Student: What is the starting design, and how does it sit on its target?

The target is a bacterial arylsulfatase, possibly a single domain of it: MTGLTLLHTSPVHVPVFDALRDQTHPGAVLRHLVVPELLDRARELGSEAVAGQVREVLEGVRGPVLVTCSTVGAVAESLGPLLGVPVSRVDRPMAAEAVRLGPRIVVLAAVESTLGPTGELIAQEAAGRPVRVRGRLVDGAWERFEAGDGDGYLEVVARAAEAVEDADVIVLAQASMAGAARLARTRVPVLSSPAAGLAAALLGGHTG

The binder is a nanobody: EVQLVESGGGLVQAGGSLRLSCVASGITISHDVMAWYRQPPGNERDWVATIYRDKTAYADSVKGRFTVSRDNAKNTLYLQMNSLEPEDTATYYCWDVNRQIWGQGTLVTVSS

The predicted pose of the binder on its target:
Amino acid sequence: MTGLTLLHTSPVHVPVFDALRDQTHPGAVLRHLVVPELLDRARELGSEAVAGQVREVLEGVRGPVLVTCSTVGAVAESLGPLLGVPVSRVDRPMAAEAVRLGPRIVVLAAVESTLGPTGELIAQEAAGRPVRVRGRLVDGAWERFEAGDGDGYLEVVARAAEAVEDADVIVLAQASMAGAARLARTRVPVLSSPAAGLAAALLGGHTG
Amino acid sequence: EVQLVESGGGLVQAGGSLRLSCVASGITISHDVMAWYRQPPGNERDWVATIYRDKTAYADSVKGRFTVSRDNAKNTLYLQMNSLEPEDTATYYCWDVNRQIWGQGTLVTVSS
């Protein structure tokens, strides 16, 4: 009965989260909102510039919201009190796990606009616990993603993960990168956001 | 090497109980999304239960009869199965959703 609204900035996430729902919580109702221009604007103008549009897109939503875009996640979460519904970002459980596995945390991103928000999220989850967070932009990855070359995108991300040194954990900052975790040949744990983020939103009882 | 190994299957009479274990090695599963699936003979794998931290969800066909839990100190996932019915006969698998790793399976046979 409880529905969960997902706010995406790419249509590629819809089948990913539907499949995860089918695999782990069949029968849960997912409602997908896909607004690609949010990411485009946030990358050009900064994430705070999209707050008004995020508010408009989520106006009238009556249940909990899960935001799957790492660039706009913090802005969207900040709007929860104004909107009167719980709004959470998909990457928060991943950030908490990274802190547990740390202290040496490497964040991989395909778009630079994700590095700041992801680093801040990890700092929030650390809650004063010492961690060392290093951000790294994966050159050429986003161009492949935008060109529809999903396999090439994940392979480039996986190769970048394999090249990481002096790390206790690798964080794949963007939900789109999740498949690279399976491709990367490394002993370092490689974390992604979709499975844990969806489970936290569905199993955490956001119906109340 | 990374493995999930199920155990505790066997032959049980209808109405009986059985507890399955899934022991993880080479990885820590304490904060992963974990699931139990079952594959009845000649059929596809069906979802049974999911656990994340202290929260659980169950397939309607097993709700109230099965309980998933885990012991983080032992790196082990459990499935307690009560009031077993012949329709529960299947090979049971544990699955680490985050890492996309399946166990090898353990056979449960419920006799009428």

Tutor: All structures and binding effects here are computed, with nothing measured. Numbering runs sequentially along each chain, without an antibody scheme.

The nanobody covers a largely helical patch. Its Tyr37, Trp47, Thr50, Ala57, Trp95 and Val97 meet the target's stretch from Gln23 to Pro26. Its Val33, Tyr52 and Lys55 lie along the target's Ala196 to Gly204. Binder His31 reaches target Glu97 and Arg100, and binder Gln100 rests on target Arg182. Each mutant is compared with the baseline, the best design so far.

Student: Binder Ala57, in CDR2, rests against the target's His25. What does Ala57 to Pro do?

Tutor: It is predicted to diminish binding sharply, leaving no reliable placement on the target. Proline restricts the backbone and removes an amide hydrogen, which may distort this strand.

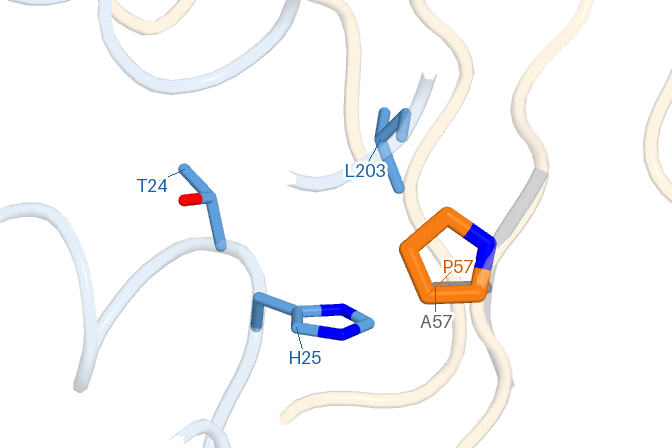
Ala57 to Pro near target Thr24, His25 and Leu203, with the old side chain gray, the new one orange and target residues blue. Throughout, dashed lines are the polar contacts of just the one model drawn; the text counts only contacts that most of the models share.

Student: And Ser30 to Asp, in CDR1? The serine only grazes the target's Arg100.

Tutor: This swap is predicted to boost binding, and it enters the baseline. Asp30 forms a salt bridge with that arginine, which apparently outweighs repulsion from the target's nearby Glu97.

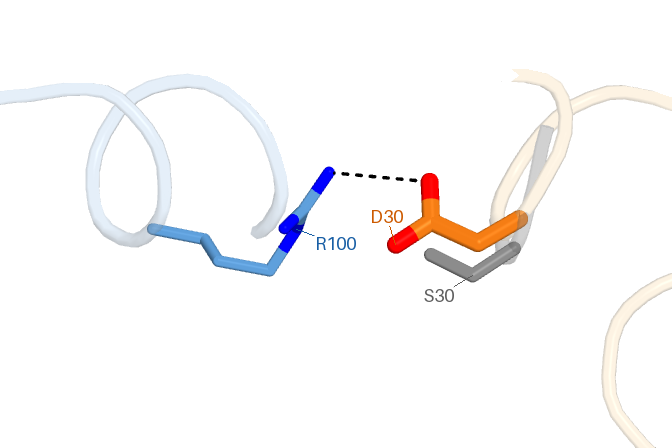
Ser30 to Asp beside target Arg100.

Student: Val33, also in CDR1, sits on the target's Ala195 and Ala199. What about Val33 to Asp?

Tutor: Predicted binding diminishes greatly, and no convincing pose remains. A carboxylate pressed against alanines would probably lose its water without gaining a partner.

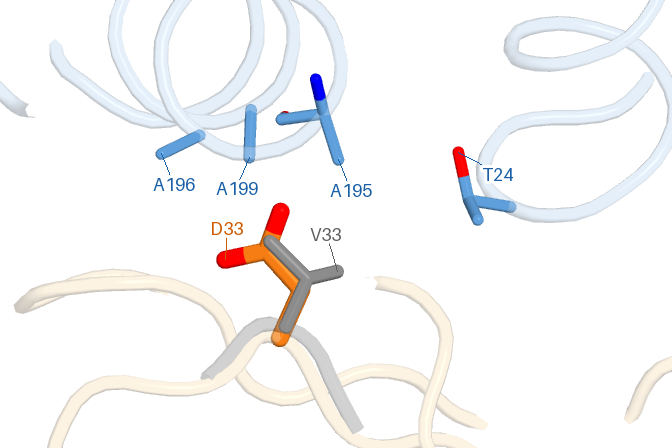
Val33 to Asp among target Thr24, Ala195, Ala196 and Ala199.

Student: In CDR3, Trp95 contacts the target's Gln23, and Val97 its Thr24. Suppose we combine Trp95 to Gln with Val97 to Thr?

Tutor: The pair is predicted to diminish binding severely, with the docking left uncertain. Both swaps trade nonpolar surface for polar groups, which may weaken the packing, though their effects can't be separated.

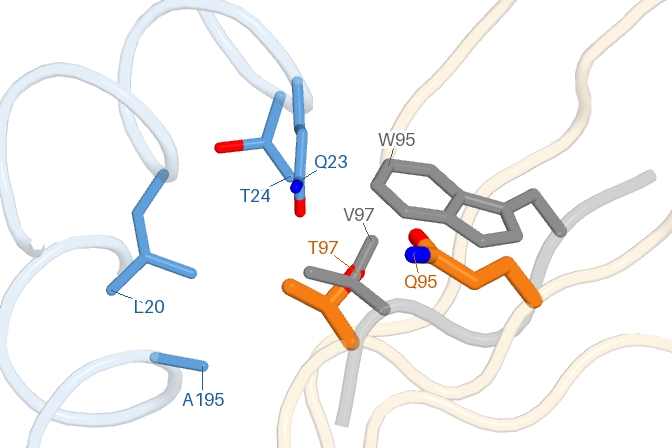
Trp95 to Gln and Val97 to Thr near target Leu20, Gln23 and Thr24.

Student: How about Asp30 to Ser with Val33 to Pro? They currently provide the bridge to target Arg100 and the packing on target Ala195 and Ala199.

Tutor: Expect binding to diminish steeply; the mutant has no dependable pose. The starting design docks with Ser30, so suspicion falls mainly on the proline, which could reshape CDR1.

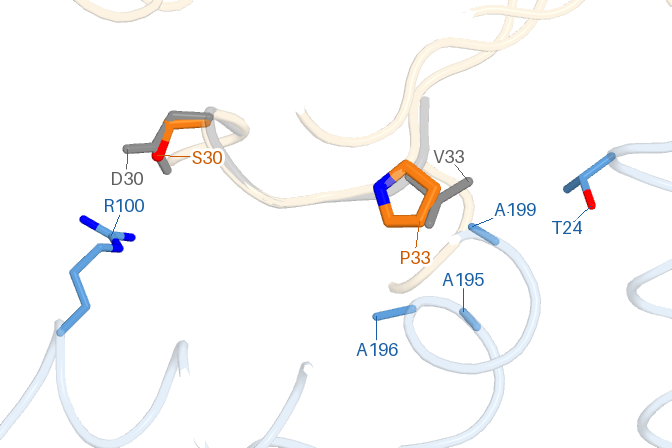
Asp30 to Ser and Val33 to Pro with target Arg100, Ala195 and Ala199.

Student: In CDR2, Thr50 touches the target's Thr24 and hydrogen-bonds to its backbone, while Tyr52 covers target Ala196, Ala199 and Ala200. What of Thr50 to Ala plus Tyr52 to Ala?

Tutor: Together they are predicted to diminish binding heavily, and no clear complex emerges. Removing a hydroxyl and a broad ring probably leaves too little to hold these surfaces.

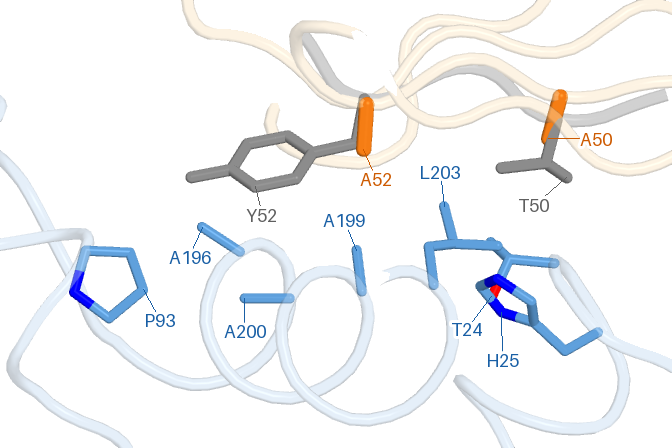
Thr50 to Ala and Tyr52 to Ala facing target Thr24, Ala196, Ala199 and Ala200.

Student: What about His31 to Tyr with Asp32 to Asn? His31 lies against the target's Glu97 and Arg100, hydrogen-bonding to the latter, while Asp32 has no lasting contact.

Tutor: This mutant is predicted to boost binding greatly and becomes the baseline. Tyr31 packs against target Met94, Glu97, Leu191 and Ala196 and hydrogen-bonds to the backbone of Ser192. Binder Val33 shifts from target Ala199 toward Thr24, and binder Trp95 leaves target Gln23. The longer ring plausibly fills a partly nonpolar recess. Asn32 still makes no lasting contact, but it could contribute indirectly.

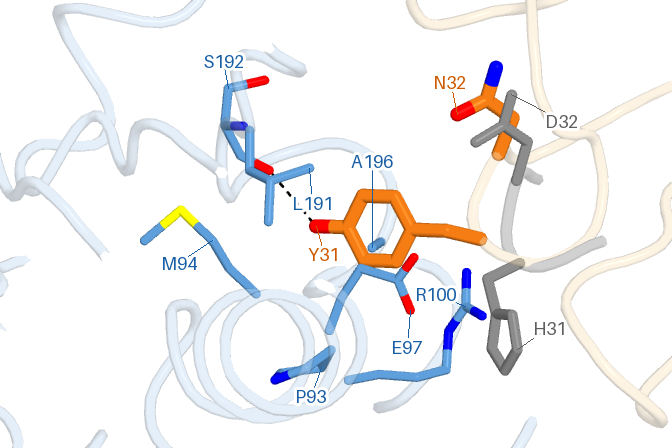
His31 to Tyr and Asp32 to Asn with target Met94, Glu97, Leu191, Ser192 and Ala196.

Student: Val97 leans on the target's Thr24, and Asn98 just brushes its Arg182 and Ala195. How do Val97 to Tyr and Asn98 to Glu fare?

Tutor: Predicted binding is essentially unchanged, so the baseline stays. Tyr97 reaches target Leu20, Thr24 and Ala195, Glu98 hydrogen-bonds to target Ser192, and binder Trp95 settles against target Gln23 and Thr24. Why these added contacts bring no gain is unclear.

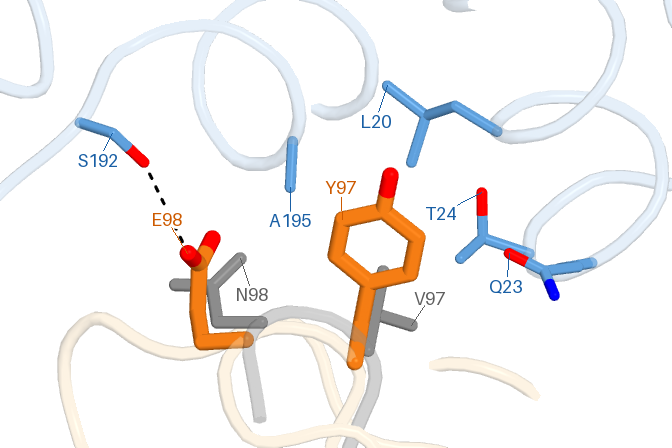
Val97 to Tyr and Asn98 to Glu near target Leu20, Thr24, Ser192 and Ala195.

Student: Lys55, in CDR2, lies along the target's Leu203. What does Lys55 to Val do?

Tutor: Binding is predicted to diminish drastically, and the nanobody finds no trustworthy position. Lysine's long, flexible chain may pack on the leucine while keeping its charge in water, something a short, branched valine cannot imitate.

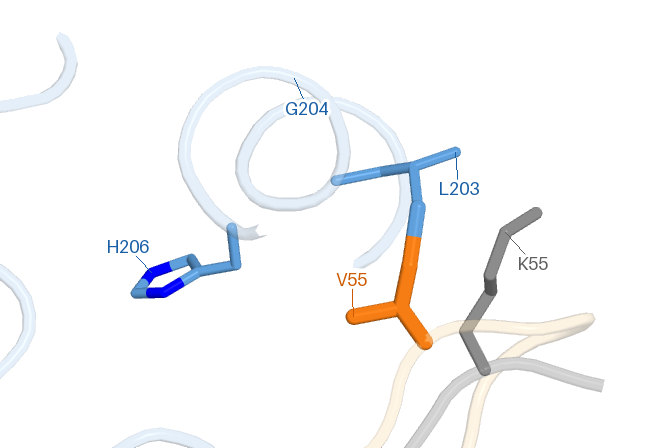
Lys55 to Val beside target Leu203 and Gly204.

Student: And Lys55 to Trp, at that Leu203 contact, together with Arg53 to Lys? Arg53 has a salt bridge to the target's Glu97.

Tutor: The combination is also predicted to diminish binding greatly, with no settled pose. Tryptophan may be too bulky and rigid there, although the change at 53 could share the blame.

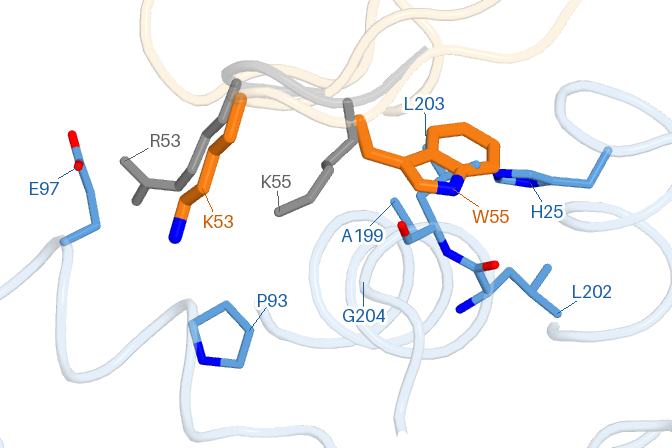
Arg53 to Lys and Lys55 to Trp near target Glu97 and Leu203.

Student: Tyr31 occupies the target's recess by Met94 and Leu191, and Val33 touches target Thr24 and Ala195. What about Tyr31 to His with Val33 to Asn?

Tutor: Modelled binding diminishes sharply, and the placement becomes unreliable. Histidine probably gives up tyrosine's reach, but earlier designs dock with His31, so a polar amide at 33 likely adds to the damage.

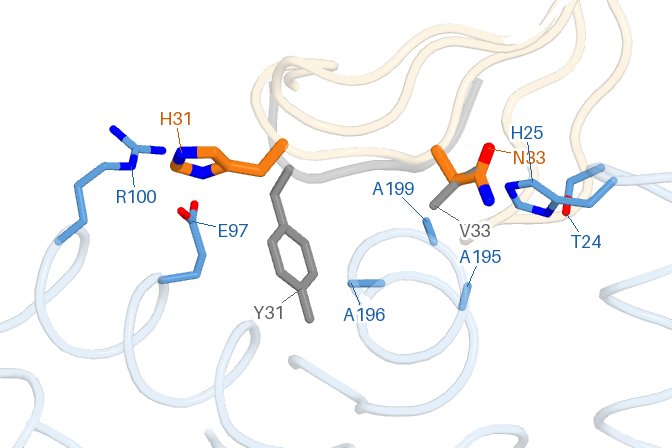
Tyr31 to His and Val33 to Asn with target Thr24, Glu97, Arg100 and Ala195.

Student: Take Tyr31 to Pro alone, replacing the ring that fills the recess and bonds to the backbone of target Ser192.

Tutor: That is predicted to diminish binding by a large margin. Pro31 sits against target Ala96, Glu97 and Arg100, without the recess contacts or the hydrogen bond, and binder Gln100 loses target Arg182. This suggests that tyrosine's reach matters, though proline may also disturb the loop.

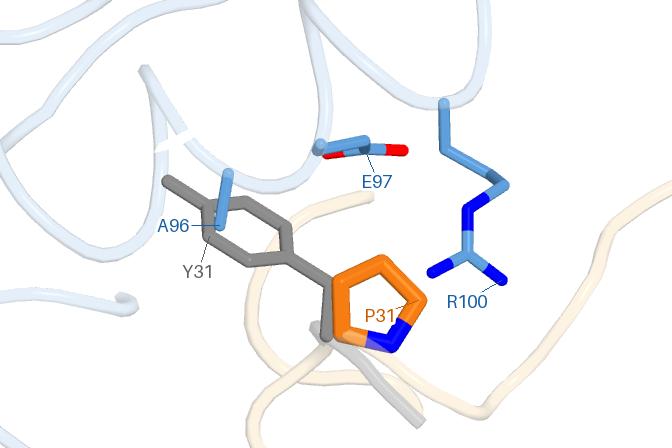
Tyr31 to Pro near target Ala96, Glu97 and Arg100.

Student: What happens with Thr50 to Asn and Asn98 to Ser? Thr50 packs and hydrogen-bonds at target Thr24, while Asn98 skims target Arg182 and Ala195.

Tutor: The prediction is strongly diminished binding, without a credible pose. Asparagine can hydrogen-bond, but its geometry differs and it lacks threonine's methyl group. That makes position 50 the likelier cause, though it isn't isolated.

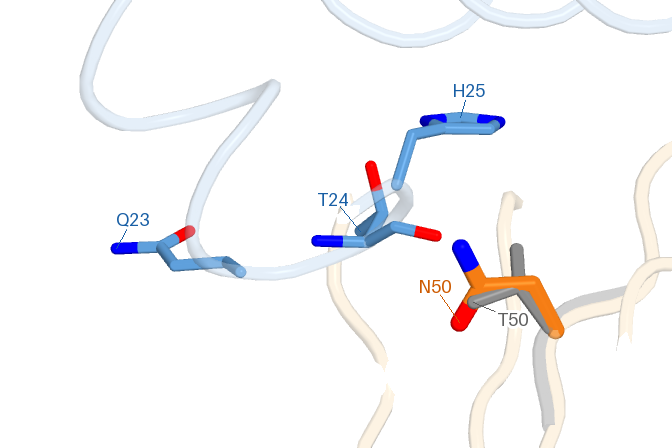
Thr50 to Asn beside target Gln23, Thr24 and His25.

Student: And Arg53 to Gln with Val97 to Arg, where the old residues bridge to target Glu97 and pack on target Thr24?

Tutor: These swaps are predicted to diminish binding substantially, and no pose is well supported. One removes a charge pairing, while the other puts a charge near the target's nonpolar Leu20 and Ala195. Either could hurt.

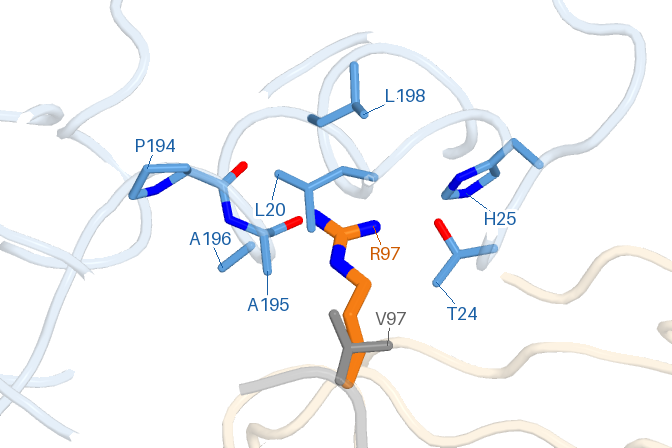
Val97 to Arg among target Leu20, Thr24 and Ala195.

Student: How about Arg53 to Lys with Arg99 to Asn? Arg53 pairs with target Glu97, and Arg99, in CDR3, lightly touches target Ala181 and Arg182.

Tutor: A boost in binding is predicted, and both swaps join the baseline. Lys53 only grazes Glu97, Asn99 only grazes Arg182, and binder Lys55 gains a hydrogen bond to the backbone of target Ala200. Removing a positive charge near Arg182 may help, but neither swap can claim the credit alone. Since Lys53 is tolerated here, Trp55 looks the likelier problem in their earlier pairing.

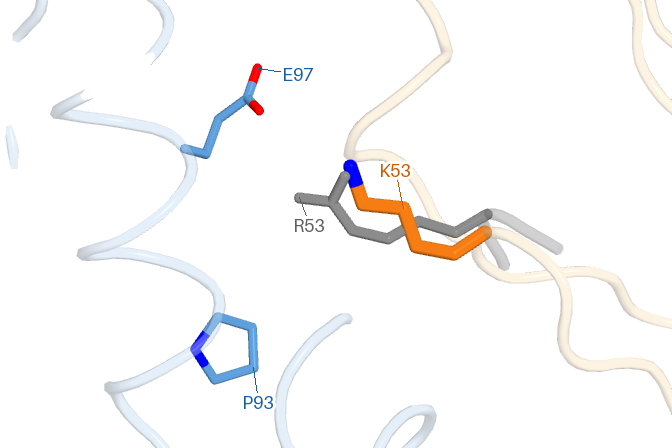
Arg53 to Lys near target Pro93 and Glu97.

Student: Binder Ala35 scarcely meets the target's Gln23, and Lys53 scarcely meets its Glu97. What do Ala35 to Tyr and Lys53 to Glu do?

Tutor: They are predicted to diminish binding greatly, and the nanobody docks differently. Tyr35 now packs on target Pro11 and Val14 and hydrogen-bonds to the Pro11 backbone, while Glu53 has no stable partner. The ring may not fit the original interface, and the glutamate may be repelled by Glu97.

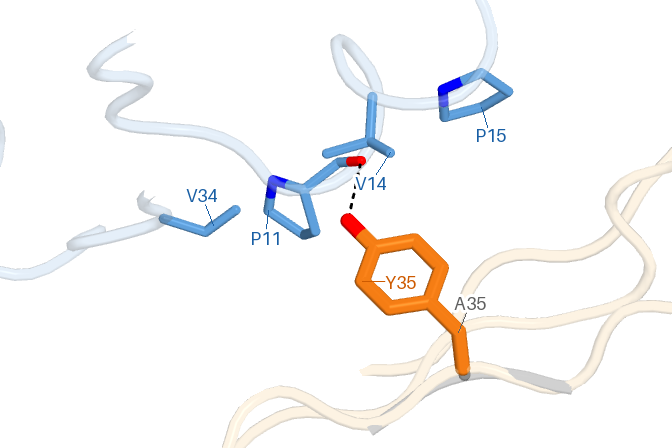
Ala35 to Tyr with target Pro11, Val14 and Pro15.

Student: What about Tyr31 to Ser? The tyrosine now touches target Pro93, Met94, Glu97, Leu191 and Ala196, and bonds to Ser192.

Tutor: Serine is predicted to diminish binding. It hydrogen-bonds to target Glu97 but leaves the recess empty, so a hydroxyl without the ring seems insufficient.

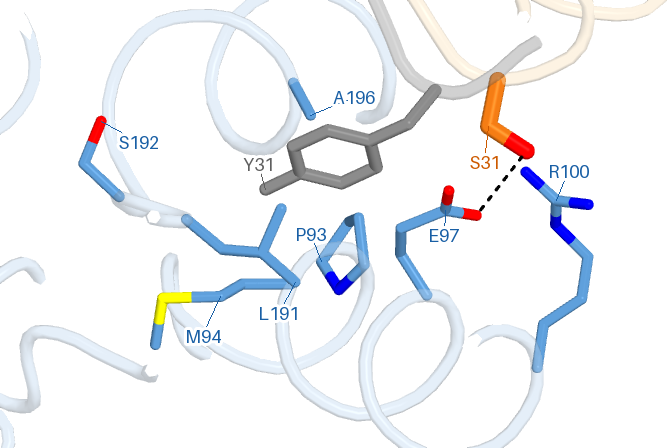
Tyr31 to Ser with target Met94, Glu97, Leu191 and Ser192.

Student: And Val33 to Leu with Thr56 to Ile? Val33 contacts target Thr24, Ala195 and Ala199, and Thr56, in CDR2, brushes target Leu203.

Tutor: Predicted binding diminishes by a wide margin. Leu33 keeps both alanines but loses Thr24, and Ile56 still only brushes Leu203. Binder Tyr31 slips off target Met94 and Glu97 toward Arg100, binder Asp30 moves away from Glu97, and binder Trp95 regains target Gln23. The larger leucine may push CDR1 out of place, though Ile56 can't be excluded.

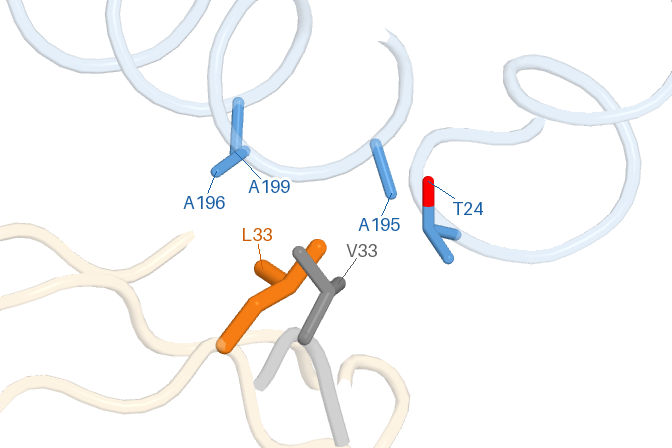
Val33 to Leu among target Thr24, Ala195, Ala196 and Ala199.

Student: Which design comes out best overall?

Tutor: The one carrying Ser30 to Asp, His31 to Tyr, Asp32 to Asn, Arg53 to Lys and Arg99 to Asn. It is predicted to bind far better than the start, with a confidently modelled interface.

Its sequence is: EVQLVESGGGLVQAGGSLRLSCVASGITIDYNVMAWYRQPPGNERDWVATIYKDKTAYADSVKGRFTVSRDNAKNTLYLQMNSLEPEDTATYYCWDVNNQIWGQGTLVTVSS

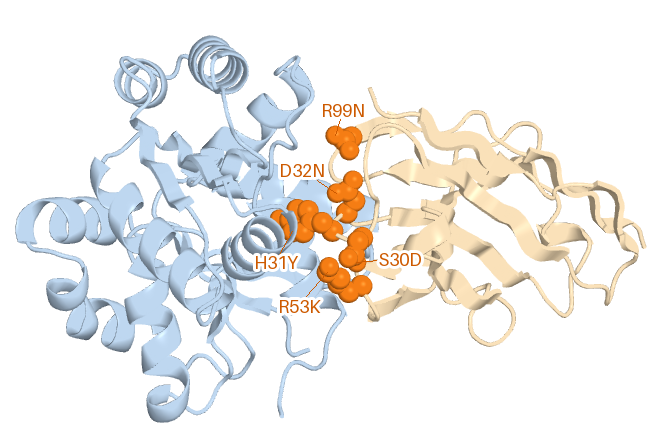
The whole final complex, with the target pale blue, the binder pale orange and side chains that differ from the start as orange spheres.

Student: So what does this target want from a binder?

Tutor: The predictions favor tyrosine at binder position 31, filling the recess by target Met94 and Leu191 and bonding to the Ser192 backbone, with aspartate at 30 to pair with target Arg100. Along the target's alanine-rich helix, they favor a compact valine at 33, the ring of Tyr52, and a flexible lysine at 55 over target Leu203. Around target Gln23 to Pro26, the best design keeps backbone hydrogen bonds from Tyr37 and Thr50, and packing from Trp47, Ala57 and Val97, where tyrosine also seems tolerated. Lys53 and Asn99 are favored as a pair.

They argue against proline at 31, 33 or 57, a small residue at 31 and valine at 55. Less certainly, since the evidence comes mostly from paired swaps, they disfavor polar or larger residues at 33, bulk at 35 or 55, trimming 50 and 52, and losing the positive charge at 53.